Mutating a minibinder against a DUF1425 domain-containing protein

The site on this DUF1425 domain-containing protein from Rhodospirillales posed an awkward chemical problem. It consisted largely of proline-rich loops beside short stretches of strand, with charged groups scattered among nonpolar ones. A 66-residue helical minibinder had to cover the greasy parts without stranding those charges away from water. All structures and binding effects described here were computed, not measured.

Target sequence: MIAIGLGLGLTACAPVPPPPAPPPTDPRVFILPDVPITADAPAVSTQAGLLRVTVRLVNRTPMDIPVVATTDWADAQGRPIRSTVSAPRRLTVPRFGDAVVDSVAPRATAAAFRVRVEFDPAAP

Starting binder: NLERFISVQLARILNNEDELRALIKWVLEQSKSYEEAKEQFEKALKGFSEEKKEKVLKLIEEIYNQ

Backbone model:
Amino acid sequence: MIAIGLGLGLTACAPVPPPPAPPPTDPRVFILPDVPITADAPAVSTQAGLLRVTVRLVNRTPMDIPVVATTDWADAQGRPIRSTVSAPRRLTVPRFGDAVVDSVAPRATAAAFRVRVEFDPAAP
Amino acid sequence: NLERFISVQLARILNNEDELRALIKWVLEQSKSYEEAKEQFEKALKGFSEEKKEKVLKLIEEIYNQ
Repeated sequence: MIAIGLGLGLTACAPVPPPPAPPPTDPRVFILPDVPITADAPAVSTQAGLLRVTVRLVNRTPMDIPVVATTDWADAQGRPIRSTVSAPRRLTVPRFGDAVVDSVAPRATAAAFRVRVEFDPAAP
Repeated sequence: NLERFISVQLARILNNEDELRALIKWVLEQSKSYEEAKEQFEKALKGFSEEKKEKVLKLIEEIYNQ
């Protein structure tokens, strides 16, 4: 008691608790730094034998935020799965609201994914 | 990274006064001081015309003094 833990008077105003940790970032969802949106952990399911990924994007700003969301798929060996069917998704995340990005894998061999979210530079 | 966010939004919304005022108000609320908010906008306006810079900076002062 004497040497350690006698910080009552010395550290009575103990260091301010650190600010709440930011929500854990899922490495499978990457939001570019200039997009002030957060994402929930991806929901993964299957549709007709294909992986289906749903990502909820949350906008806590007073601005509607137009984004482009791109889902890249890879096989079990980490090789990219090229597809013209999985076009980038253009959507607006409403101010103080959310929007959902819903993607279905182009092939049954898809075993991994990454969702990338960036500002839509072509938005009016 | 407020200055990047502000810059991208300004490029989109300069002609929508309601959105511009909402952005300015929000940044003022996020900032420690008027000077910090003003500096963020000055940095974000790099590359904008002097006319556009003056328009935004005037609105910031107007909103702050309400």

The starting binder had no reliably predicted placement on the target. Each round mutated the baseline, the best design up to that point.

Round 1. F5Y added a hydroxyl in the binder's first helix, and E19L removed a charge in its second. Neither Phe5 nor Glu19 had an assignable contact. The pair came out behind in the prediction and was dropped. The placement remained uncertain, leaving no structural explanation.

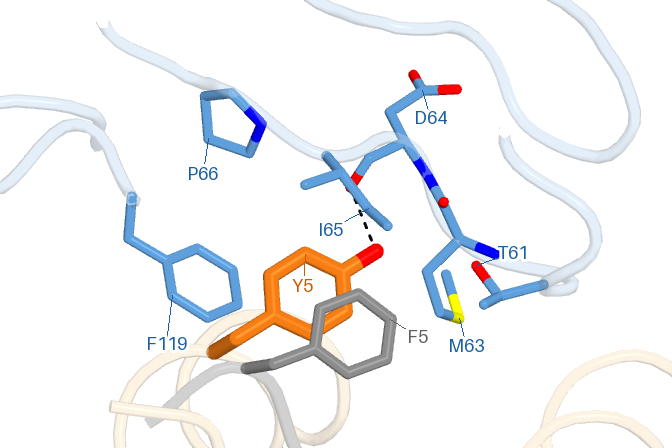
F5Y near target Thr61, Met63, Ile65 and Phe119, with the old binder overlaid on the new pose, the old side chain gray, the new one orange and target residues blue. In every panel, a dashed line is a polar contact in that particular model; the description keeps to bonds found in a majority of the models.

Round 2. W26L exchanged the binder's Trp26, a helix 2 residue with no known partner, for a smaller aliphatic one. This was predicted to be harmful, and tryptophan stayed. Without a dependable pose, the cause could not be traced.

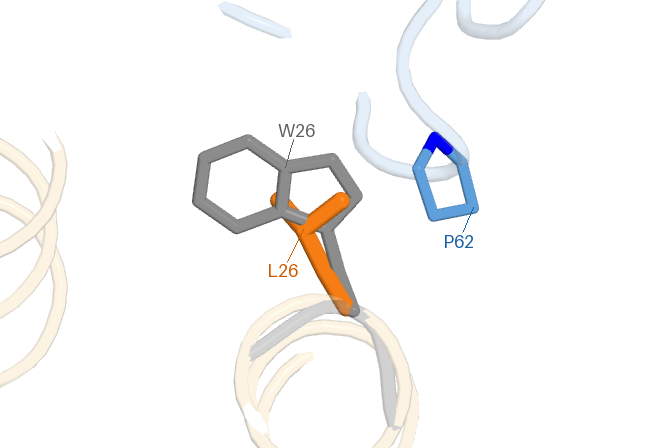
W26L near target Pro62, with the old binder overlaid on the new pose.

Round 3. R12Y and I13F put aromatic rings in place of the binder's Arg12 and Ile13, helix 1 neighbors whose contacts were likewise unknown. The prediction put this variant behind the baseline. It too failed to settle on the target and was discarded.

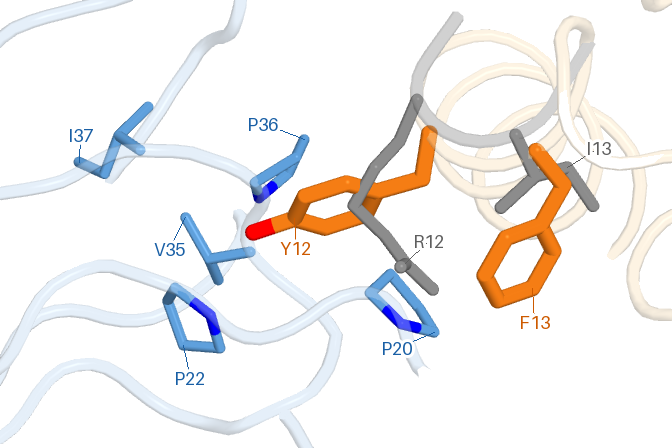
R12Y and I13F near target Val35, Pro36 and Ile37, with the old binder overlaid on the new pose.

Round 4. V8F enlarged the binder's Val8 and Q9N shortened Gln9, both in helix 1 and both without defined contacts. The pair came out far ahead in the prediction and became the baseline. A credible pose emerged, with Phe8 against target Pro66 and Ala123, and Asn9 against target Met63. Aromatic faces pack well on proline rings, which may have helped, but neither mutation was tested alone.

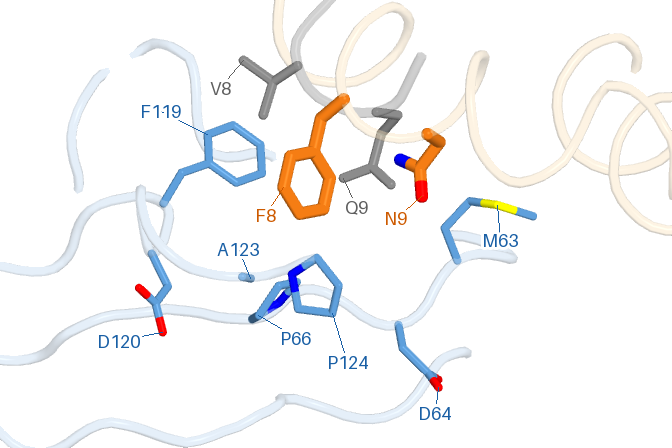
V8F and Q9N with target Met63, Pro66, Phe119 and Ala123.

Round 5. R4K and N9L were made in helix 1. Binder Arg4 had lain against target Phe119 and Asp34, forming a salt bridge with the latter, while Asn9 had touched Met63. The combination was predicted to be very harmful and was rejected. Leu9 still met Met63, but Lys4 only grazed arginine's former partners. The binder shifted, separating its Phe5 from target Thr61 and its Phe8 from Ala123. Either the loss of arginine's broad charged head or leucine's branching could have been responsible.

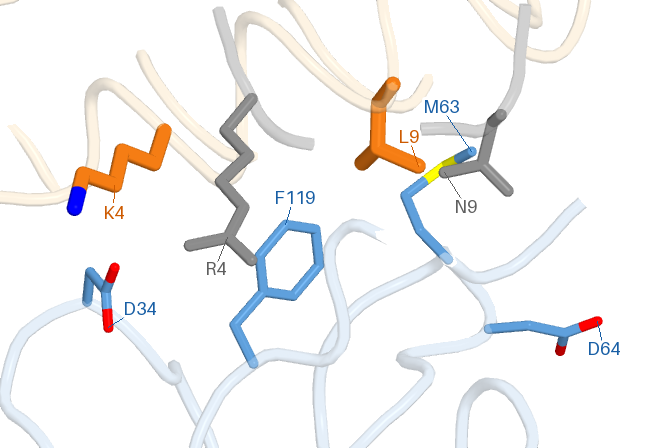
R4K and N9L with target Asp34, Met63 and Phe119.

Round 6. N9M alone replaced the small amide that rested on target Met63. It was predicted to be very helpful and was kept. Met9 packed on the same residue, where a flexible nonpolar chain probably fitted better than an amide. Elsewhere, binder Asn1 gained a backbone-to-backbone hydrogen bond with target Pro33 and packing on Asp34, and Phe8 traded target Ala123 for Asp120. Binder Arg4 left target Phe119, and Phe5 left Thr61.

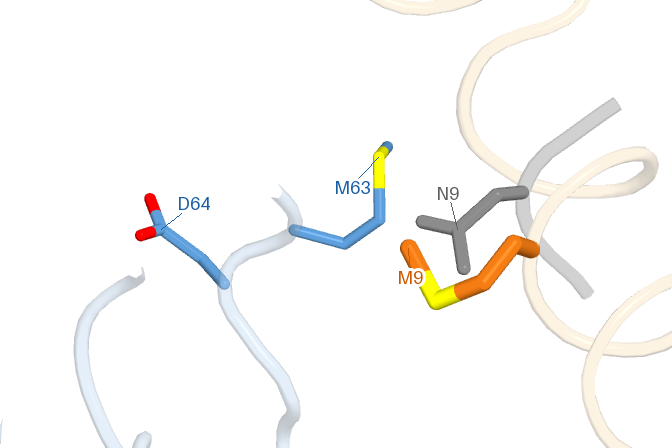
N9M with target Met63 and Asp64.

Round 7. I13V trimmed the binder's Ile13 and L23F enlarged Leu23; these had met target Met63 from helices 1 and 2, respectively. The variant fell far behind in the prediction and was set aside. Val13 had no lasting contact, whereas Phe23 still reached Met63. Binder Trp26 gained target Pro36, but Asn1 lost its contacts. Valine may have left a gap around the methionine, or phenylalanine may have crowded it.

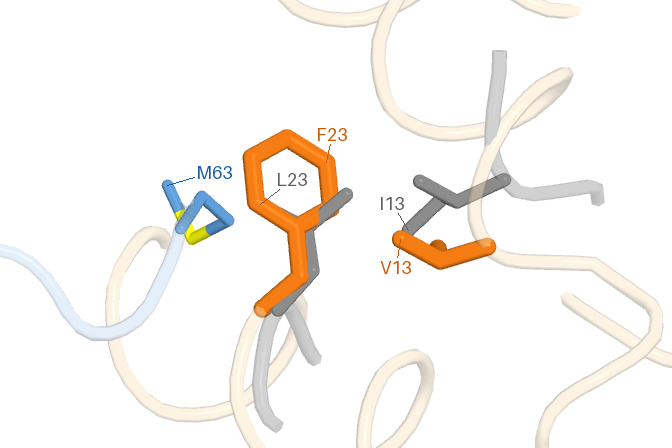
L23F and I13V with target Met63.

Round 8. F5W and A22V both added bulk to the binder. Phe5 had sat among target Pro36, Met63, Ile65 and Phe119, and Ala22 in helix 2 had rested on Pro62. Together they were predicted to be strongly harmful, so neither was kept. Trp5 added target Thr61 to the old partners and Val22 added Met63. Binder Arg4 reached target Phe119 and Glu19 reached Met63, while Asn1 came away. The wider contact did not explain the result, though overpacking was possible.

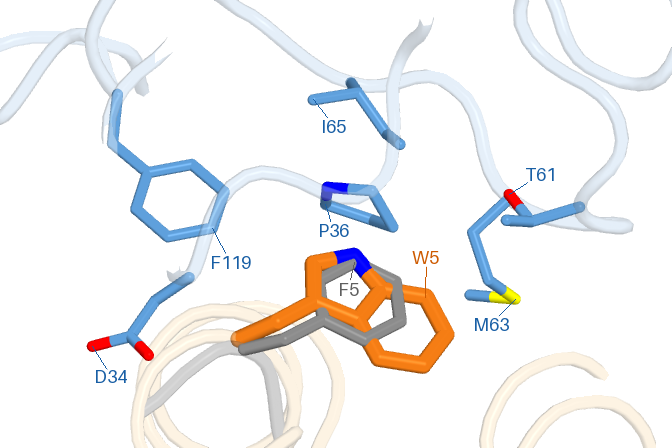
F5W with target Pro36, Thr61, Met63, Ile65 and Phe119.

Round 9. E19I and L23W altered helix 2, where binder Glu19 had only brushed target Met63 and Arg95, and Leu23 had packed on Met63. This design came out far behind in the prediction, and the baseline stood. No reliable pose remained. Tryptophan may have been too large, or the negative charge near Arg95 may have been missed.

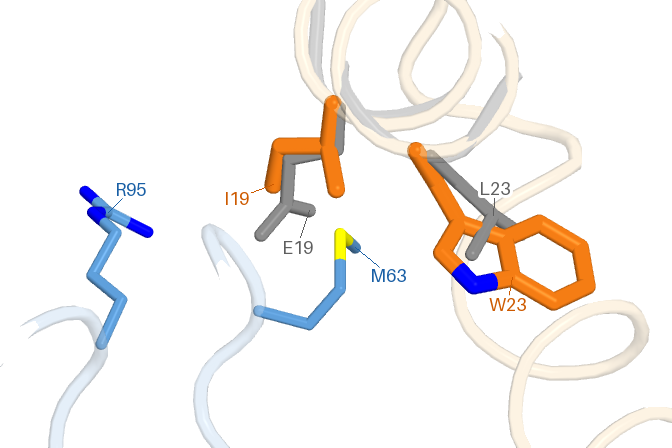
L23W and E19I with target Met63 and Arg95, the variant overlaid on the earlier pose.

Round 10. N1Q lengthened the binder's first residue, which had touched target Asp34 and shared a backbone hydrogen bond with Pro33. E19D shortened the glutamate lying loosely by target Met63 and Arg95. The pair was predicted to be helpful, and both entered the baseline. Gln1 lost the hydrogen bond and scarcely met Asp34, but Asp19 packed on Met63 and formed a salt bridge with Arg95. A better-placed carboxylate was the likelier source of the gain, although it was not isolated.

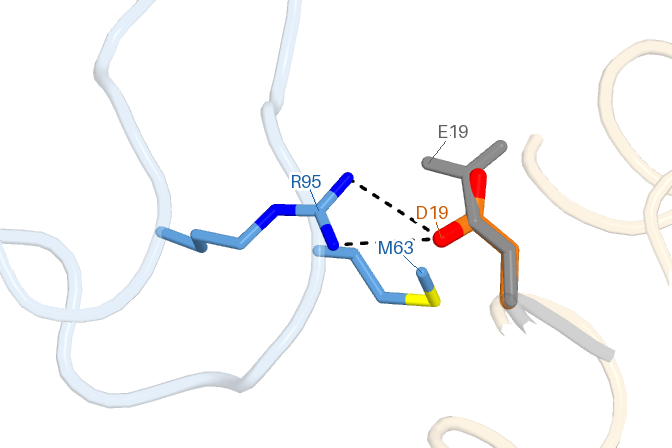
E19D with target Met63 and Arg95.

Round 11. F5M was paired with A22V. In this baseline, binder Phe5 touched target Pro36, Thr61, Met63, Ile65 and Phe119, and Ala22 touched Pro62. The prediction placed the variant far behind, with no trustworthy pose, and it was dropped. Methionine may not have filled the ring's space. However, A22V also featured in round 8, so crowding at Pro62 could have explained both results.

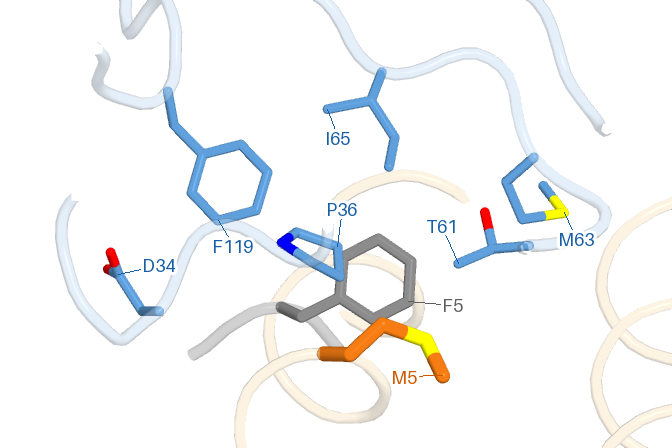
F5M with target Pro36, Thr61, Met63, Ile65 and Phe119.

Round 12. R12G removed a binder side chain that had hydrogen-bonded to the backbone of target Pro121 and Ala123 and packed on Pro124. L23V shortened the leucine against target Met63. These were predicted to be very harmful and were not retained. The placement became uncertain. Both removed packing surface, and glycine may also have loosened helix 1.

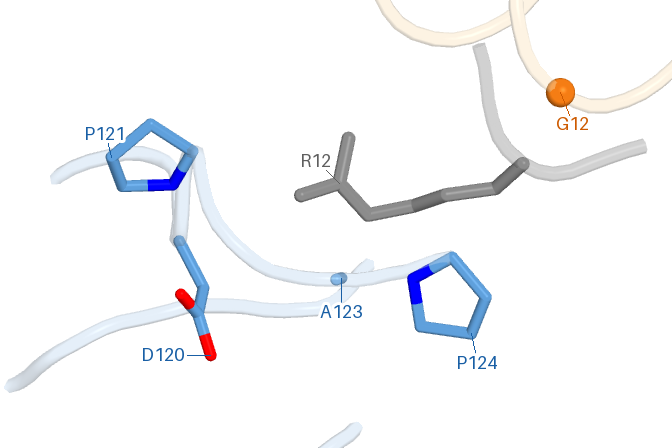
R12G with target Pro121, Ala123 and Pro124.

Round 13. Q1R changed the binder residue that skimmed target Asp34, and L23I rearranged the branching of the leucine on Met63. The pair was predicted to be harmless but no improvement, so the baseline stayed. Arg1 remained barely in touch with Asp34, and Ile23 kept its packing. The terminus apparently contributed little, while position 23 accepted an aliphatic residue of equal size.

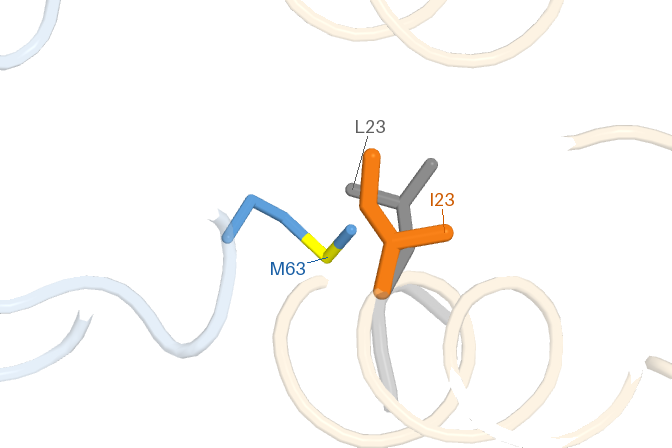
L23I with target Met63.

Round 14. D19W alone replaced the binder aspartate that touched target Met63 and paired with Arg95. It came out far behind in the prediction and was rejected. A dependable pose was lost. The indole could not form the salt bridge and probably took up too much room, so charge and size could not be separated.

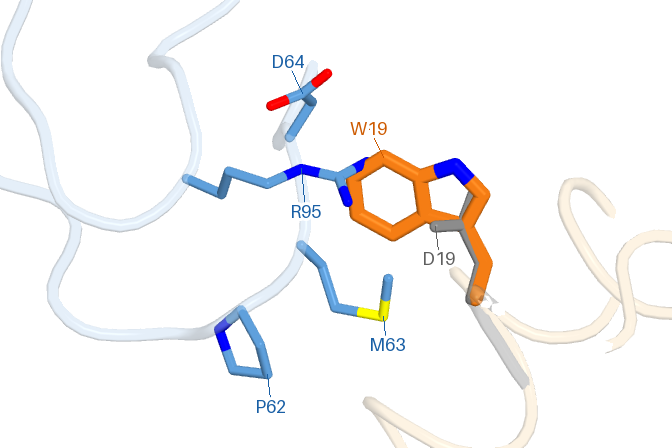
D19W with target Pro62, Met63, Asp64 and Arg95, the variant overlaid on the earlier pose.

Round 15. R12K and L23Q changed the binder's contacts with the target's Pro121 to Pro124 loop and with Met63, respectively. The prediction marked them as very harmful, and both were dropped. Lys12 kept the hydrogen bond to Ala123 and touched target Pro66, but lost Pro121 and Pro124. Gln23 hardly reached Met63. A polar amide in that greasy cluster was a plausible cause, though lysine may have contributed.

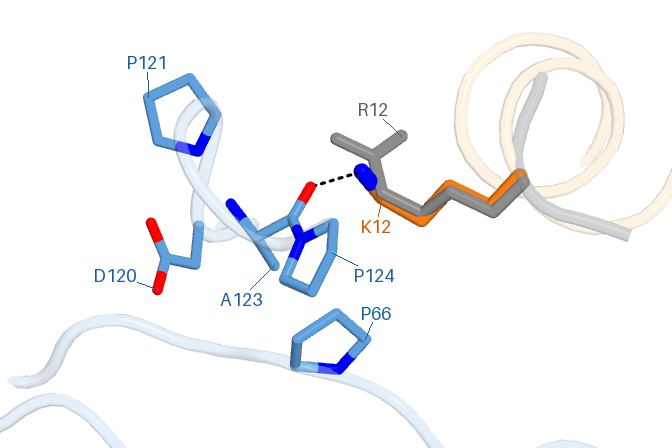
R12K with target Pro66, Pro121, Ala123 and Pro124.

Round 16. R12I removed the binder arginine's hydrogen bonds to target Pro121 and Ala123 and reshaped the side chain lying on Pro124. It came out about level in the prediction, and arginine was retained. Ile12 packed on target Pro66, Ala123 and Pro124, and binder Phe8 regained Ala123. Nonpolar packing seemed to compensate for the hydrogen bonds.

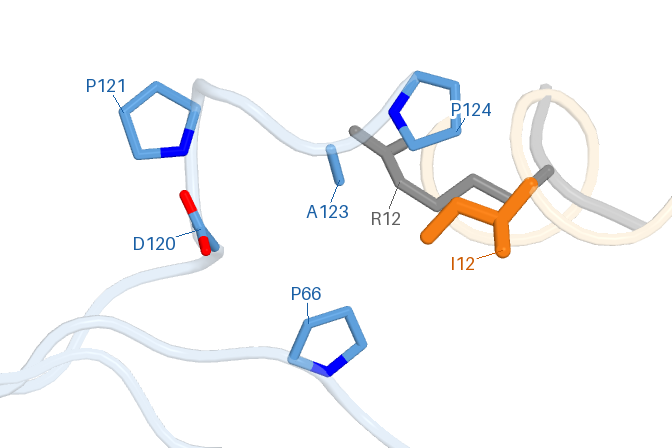
R12I with target Pro66, Ala123 and Pro124.

Round 17. D19M and W26M placed methionines in helix 2, where binder Asp19 had engaged target Met63 and Arg95, and Trp26 had covered Thr61 and Pro62. They were predicted to be strongly harmful and were discarded. No pose could be trusted. Losing the salt bridge or the broad ring fitted rounds 14 and 2, respectively, so either could have mattered.

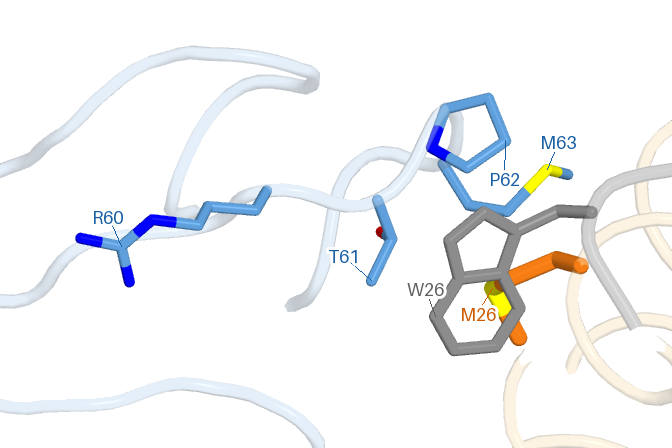
W26M with target Thr61, Pro62 and Met63.

Round 18. F5K put a charge where binder Phe5 had met target Pro36, Thr61, Met63, Ile65 and Phe119. F8Y added a hydroxyl to the ring lying on target Pro66, Phe119 and Asp120. The variant came out far behind in the prediction, lacked a stable placement and was not kept. Burying lysine in a largely nonpolar patch was probably costly; tyrosine's share remained unknown.

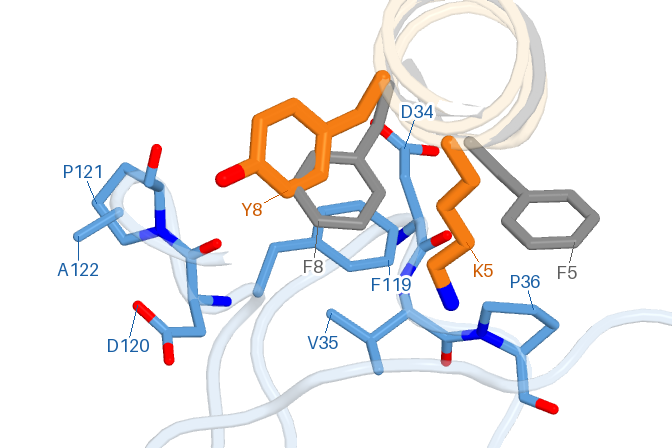
F5K and F8Y with target Pro36, Phe119 and Asp120, the variant overlaid on the earlier pose.

The best design was the one from round 10, carrying N1Q, V8F, Q9M and E19D. It came out far ahead of the start in the prediction, with a confidently modelled interface.

Final binder: QLERFISFMLARILNNEDDLRALIKWVLEQSKSYEEAKEQFEKALKGFSEEKKEKVLKLIEEIYNQ

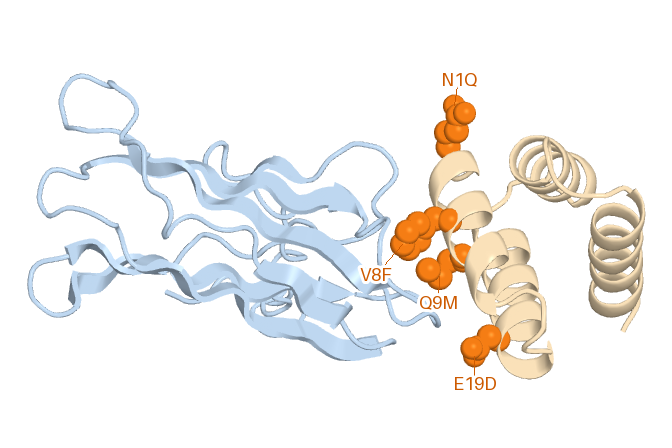
The final complex, with the target pale blue, the binder pale orange and side chains that differ from the start as orange spheres.

The predictions favored a nonpolar collar around target Met63, built from binder Phe5, Met9, Ile13 and Leu23. Methionine clearly beat asparagine at position 9, and isoleucine was tolerated at 23. They also favored aromatic rings beside the target's prolines: binder Phe5 by Pro36, Ile65 and Phe119, Phe8 by Pro66 and Phe119, and Trp26 over Thr61 and Pro62, with a small Ala22 alongside. At the edges, the preferred design had binder Asp19 paired with target Arg95 and Arg4 against Asp34. Binder position 12 could hold the target's C-terminal loop through either arginine's hydrogen bonds or isoleucine's packing.

The predictions disfavored nonpolar replacements at binder position 19, glycine at 12, extra bulk at 22, and polar or resized residues at 5 and 23. Most of those warnings came from paired mutations, so they were less certain than the isolated results at positions 9 and 19.